Questions and answers on a nanobody against an Enterococcaceae DUF1266 protein

The target is a DUF1266 domain-containing protein from Enterococcaceae, and the sequence used may be one domain of it.

Target sequence: MIEEILSFALLAELELLTKSTYLEKLDSYFITNSNNDLLLELEFMYENTNDAINKIFNSYFDNLDLQLFGKLLFQNIESIYLSNEFTINEFAQKMYLLWNLYIPYPINEKEPFWTLSYADDCLSYGDEKQTRFLYEKTFNYYH

Starting nanobody (the binder), numbered, like the target, sequentially along the chain: DVQLQASGGGSVQAGGSLRLSCVASQNISSFKLMGWYRQVPGSQRERVALIADDRTKTAGSVEGRFTISRDNAKNSIYLQMNNLKPEDSAVYYCRAISSSVYWGQGTQVTVSS

Every structure and every change in binding described here comes from a computer model's prediction; none of it has been measured in a laboratory.

Trial 1. What happens with V101F? Val101 is in the binder's CDR3 and packs against the target's Asp27. The swap replaces a small greasy side chain with a large aromatic one.

Result: the predicted effect is negative, and the starting design remains the running best. The model gives no trustworthy placement for Phe101, so its new contacts cannot be read. A likely reason is size: phenylalanine is much bulkier than valine and may not fit here.

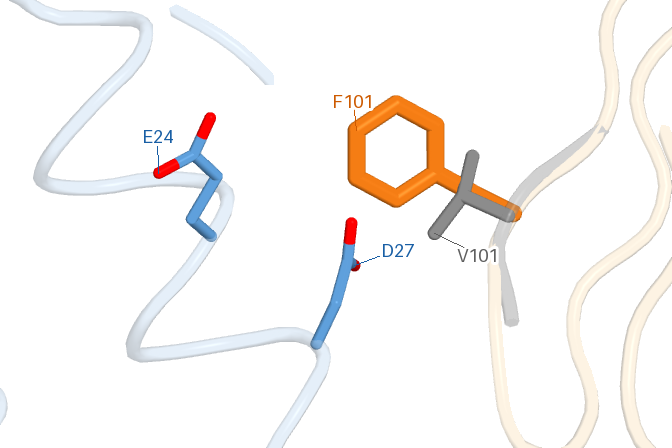
V101F laid onto the earlier design's pose, with the old side chain in gray, the new one in orange and the target's Asp27 and Glu24 in blue. Throughout, dashed lines are the polar contacts of just the one model drawn; the text follows the consensus of the predictions, so the two can differ.

Trial 2. What does L50K do? Leu50, in the binder's CDR2, packs on the target's Phe44. The swap puts a long, positively charged side chain where a greasy one was.

Result: the variant is predicted to bind far worse, and it is not carried forward. The modelled interface is too uncertain to show what Lys50 touches. The probable cause is polarity, since a charged lysine is a poor substitute for leucine against a phenylalanine.

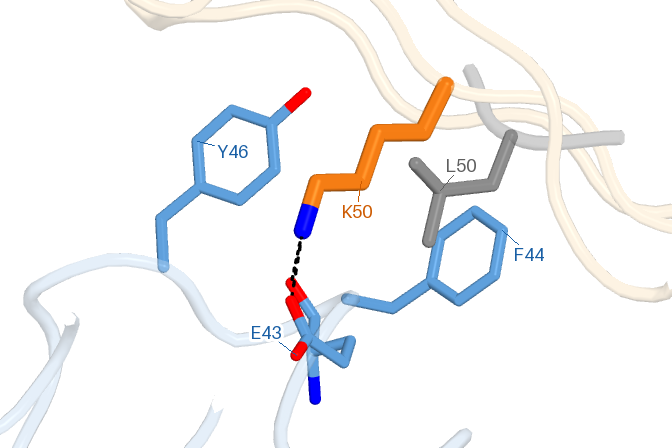
Close-up of L50K, with the target's Glu43, Phe44 and Tyr46.

Trial 3. Can a short side chain serve at position 55? The swap is R55S. Arg55, in the binder's CDR2, packs on the target's Leu40 and forms a salt bridge with the target's Glu41.

Result: predicted affinity falls sharply, so the running best stays as it was. No reliable contacts can be assigned to Ser55. Serine is short and uncharged, so it cannot form a salt bridge with Glu41, which probably accounts for at least part of the loss.

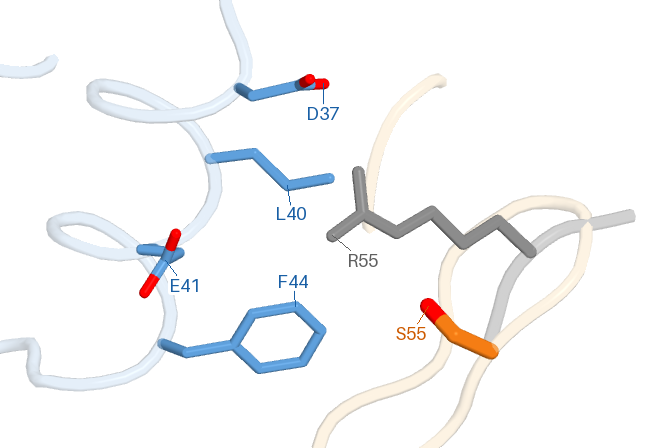
Close-up of R55S, with the target's Asp37, Leu40, Glu41 and Phe44.

Trial 4. Does a positive charge suit position 33? The swap is L33K. Leu33, in the binder's CDR1, packs on the target's Phe30 and Glu43.

Result: L33K is inferior by the score, and by a large margin; the starting design is kept. The model is not sure enough of the interface to describe Lys33's surroundings. Although the target's Glu43 is nearby and negatively charged, any attraction to it does not rescue the prediction. Losing a greasy partner for Phe30 is the likelier explanation.

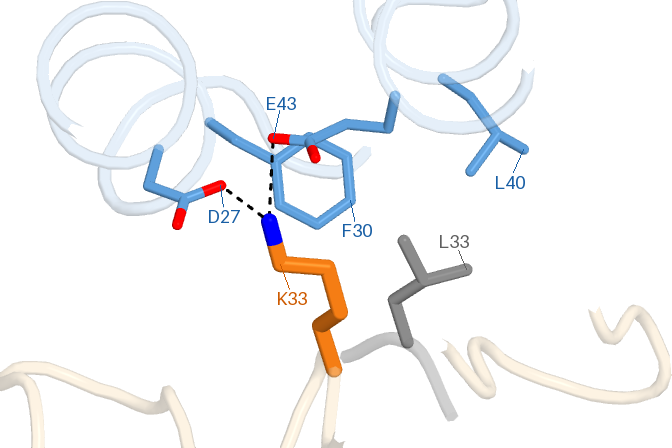
Close-up of L33K, with the target's Asp27, Phe30, Leu40 and Glu43.

Trial 5. What about asparagine at position 55? The swap is R55N, again replacing the CDR2 arginine that packs on the target's Leu40 and pairs with its Glu41. Asparagine is polar, a little larger than serine, and uncharged.

Result: the variant is predicted to bind worse, and it is set aside. Asn55's contacts cannot be read with confidence. As with serine, the salt bridge to Glu41 is no longer possible, and that shared loss is a reasonable inference for both outcomes.

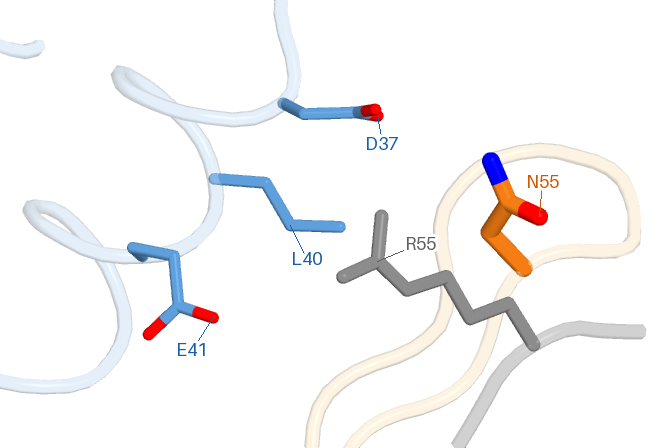
Close-up of R55N, with the target's Asp37, Leu40 and Glu41.

Trial 6. And a negative charge at position 33? The swap is L33D, at the CDR1 leucine that packs on the target's Phe30 and Glu43.

Result: the predicted effect is negative, and the running best is unchanged. Again the model offers no dependable view of the new contacts. Aspartate is charged and shorter than leucine, so it probably makes a poor partner for Phe30, and it brings a negative charge towards Glu43, which carries the same charge.

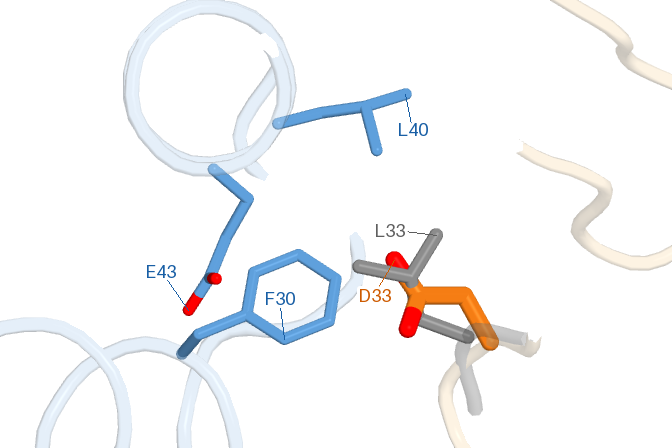
L33D laid onto the earlier design's pose, with the target's Phe30, Leu40 and Glu43.

Trial 7. Could an arginine at position 101 make use of the target's Asp27? The swap is V101R, at the CDR3 valine that packs on that aspartate. Opposite charges would attract, but arginine is far longer than valine.

Result: predicted affinity falls, and the starting design is still the one to beat. Whether Arg101 reaches Asp27 cannot be told, because the modelled interface is not confident. Phenylalanine and arginine differ in charge but are both much larger than valine, so limited room is a plausible common cause.

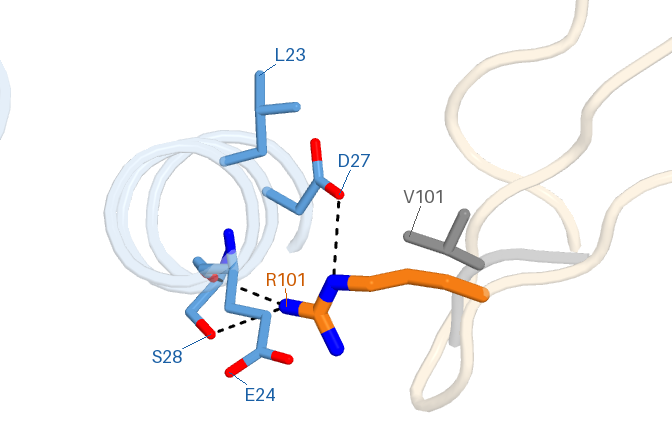
Close-up of V101R, with the target's Leu23, Glu24, Asp27 and Ser28.

Trial 8. What if position 57 loses its side chain? The swap is K57G. Lys57, in the binder's CDR2, packs on the target's Phe44.

Result: K57G is superior by the score and becomes the new running best. Gly57 now makes a hydrogen bond from its backbone to the target's Tyr46. Elsewhere, the binder's Leu33 packs on Phe44, Gln44 hydrogen-bonds to Ser20, and Arg47 hydrogen-bonds to the backbone of Glu43. There are losses too: the binder's Tyr37 no longer packs on Tyr46, and Arg55 no longer pairs with Glu41. Glycine's small size may let the two chains sit closer here.

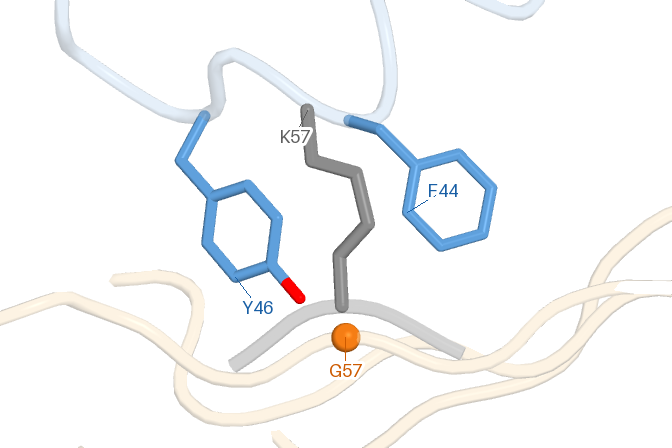
Close-up of K57G, with the old binder laid onto the new pose and the target's Phe44 and Tyr46.

Trial 9. With Gly57 in place, is an aromatic side chain useful at position 55? The swap is R55Y. In the running best, the binder's Arg55 packs on the target's Phe44 and makes no salt bridge.

Result: the predicted effect is neutral, so R55Y is not adopted. Tyr55 also packs on Phe44, and the binder's Gln44 gains contact with the target's Thr18. Tyrosine's aromatic ring can plausibly replace arginine's contact with a phenylalanine, which would fit the lack of change.

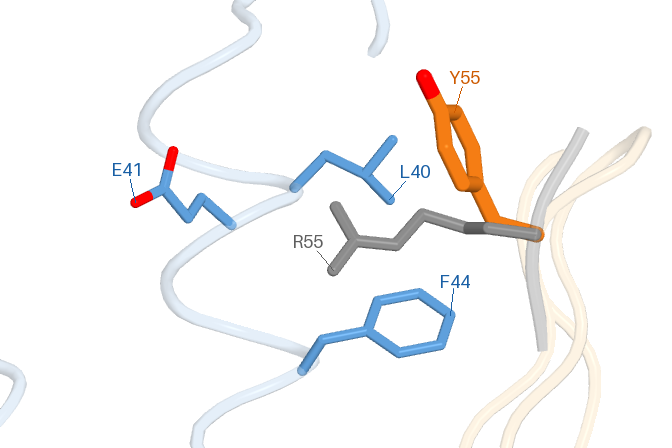
Close-up of R55Y, with the target's Leu40, Glu41 and Phe44.

Trial 10. Is a slightly larger greasy residue acceptable at position 101? The swap is V101I. In the running best, the binder's Val101 makes only slight contact with the target's Ile31.

Result: the variant is predicted to bind better and is carried forward. Ile101 packs on both Asp27 and Ile31 of the target, and the salt bridge between the binder's Arg55 and the target's Glu41 returns. Isoleucine is greasy like valine but a little larger, which probably helps it fill the space beside Ile31.

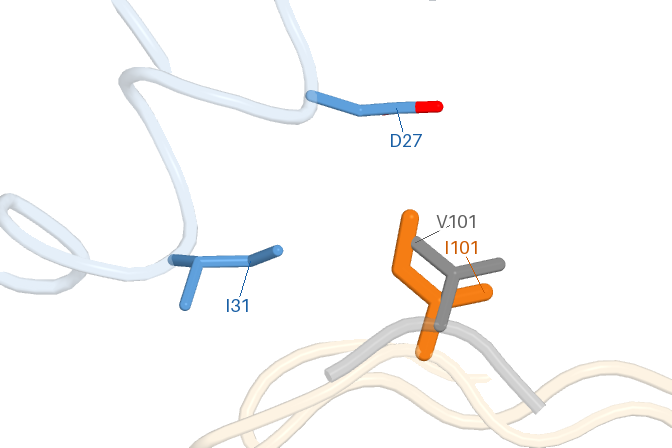
Close-up of V101I, with the target's Asp27 and Ile31.

Trial 11. Does the side chain at position 32 matter? The swap is K32G. Lys32, in the binder's CDR1, packs on the target's Phe30 and Ser34.

Result: predicted affinity falls, and Lys32 is retained. Gly32 keeps only a marginal touch on Phe30. Glycine has no side chain with which to cover these target residues, and that is the simplest explanation.

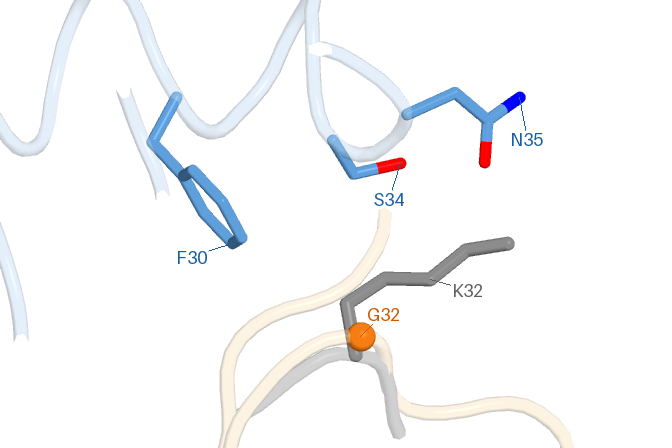
Close-up of K32G, with the target's Phe30, Ser34 and Asn35.

Trial 12. What if an existing salt bridge is given up? The swap is R95Y. Arg95, in the binder's CDR3, forms a salt bridge with the target's Asp27.

Result: the predicted effect is positive, and R95Y joins the running best. Tyr95 itself has little contact with Asp27, while the binder's neighbouring Ile97 now packs on that residue. The binder's Lys32 loses its packing on Phe30. These contacts do not clearly explain the gain; at most, they suggest that this salt bridge was not essential.

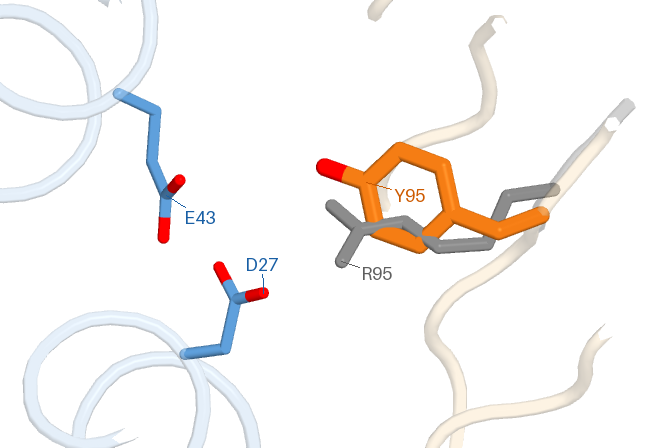
Close-up of R95Y, with the target's Asp27 and Glu43.

Trial 13. Would a polar side chain improve on glycine at position 57? The swap is G57Q. The binder's Gly57 offers the target's Tyr46 a backbone hydrogen bond.

Result: G57Q is inferior by the score, so glycine stays. Gln57 keeps the bond to Tyr46 and adds more, packing on Phe44 and hydrogen-bonding to its backbone. However, the binder's Lys32 loses its hydrogen bond to Ser34, and Thr58 loses its backbone hydrogen bond to Tyr46. A larger side chain may disturb its surroundings by more than its own contacts repay.

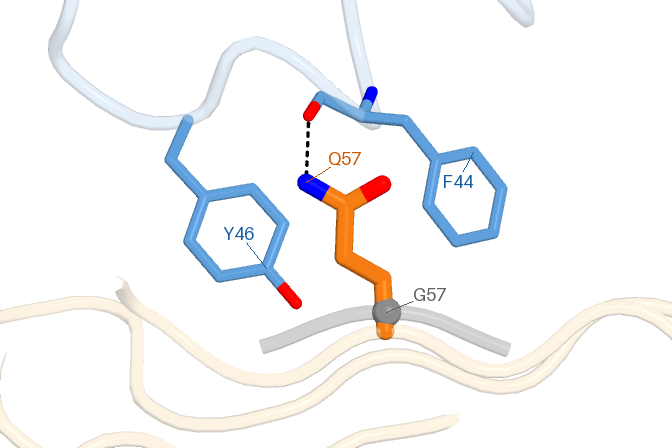
Close-up of G57Q, with the target's Phe44 and Tyr46.

Trial 14. How sensitive is position 98? The swap is S98G. Ser98, in the binder's CDR3, only grazes the target's Ile31.

Result: predicted binding is essentially unchanged, and the running best stands. Gly98 grazes Ile31 in the same way, though the hydrogen bond between the binder's Lys32 and the target's Ser34 disappears. A side chain with so little contact probably has little to lose.

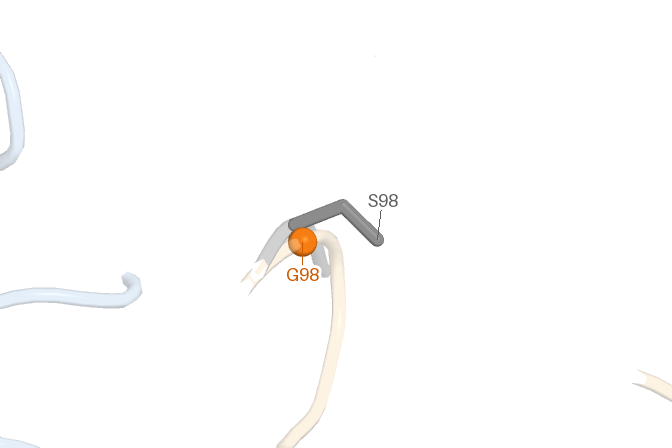
Close-up of S98G, where no target residue is close enough to be drawn.

Trial 15. And position 100? The swap is S100A. Ser100, also in the binder's CDR3, has a slight contact with the target's Ile31.

Result: the score barely distinguishes the two, and the swap is not taken up. Ala100 has the same faint contact, and the Lys32 bond to Ser34 is again absent. Serine and alanine are close in size, which fits the small effect.

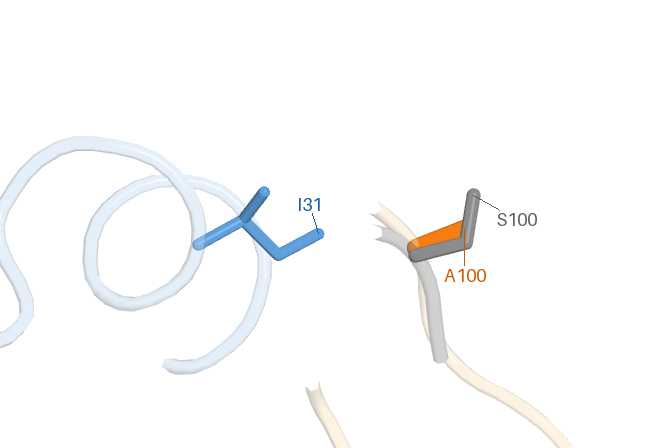
Close-up of S100A, with the target's Ile31.

The best design overall is therefore the starting nanobody with K57G + R95Y + V101I, predicted to bind far better than the start.

Final nanobody: DVQLQASGGGSVQAGGSLRLSCVASQNISSFKLMGWYRQVPGSQRERVALIADDRTGTAGSVEGRFTISRDNAKNSIYLQMNNLKPEDSAVYYCYAISSSIYWGQGTQVTVSS

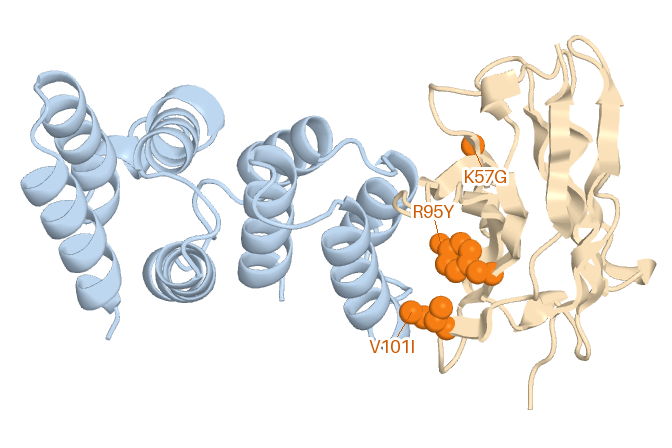
The whole final complex, with the target in pale blue, the binder in pale orange and the side chains that differ from the start as orange spheres.

What, then, does this target want from a binder? The predictions favor greasy side chains at positions 33 and 50, facing the target's Phe30, Glu43, Phe44 and Tyr46. Charge is disfavored at both: lysine and aspartate fail at 33, and lysine fails at 50. Position 101 favors a medium-sized greasy residue beside Asp27 and Ile31. Isoleucine is predicted to beat valine, while phenylalanine and arginine fall short, although those two were tried before K57G was present.

Position 57 favors glycine, with both lysine and glutamine ranking lower, so bulk is best avoided there. At 55, arginine can pair with Glu41 and pack on Phe44. Serine and asparagine look poor, whereas tyrosine matched arginine, but only in a background where the salt bridge was absent. Position 32 favors lysine over glycine, near Ser34. Position 95 favors tyrosine over arginine, for reasons the contacts leave open. Positions 98 and 100 appear tolerant of small residues.

Arg47 and Ile97 of the binder also make many of the final modelled contacts, Arg47 with Asp27 and Glu43 among others, and Ile97 with Asp27, Phe30 and Ile31. Neither was varied, so their importance is only suggested. The broader lesson is that adding contacts at one position does not guarantee stronger predicted binding: the effect on the rest of the interface counts too.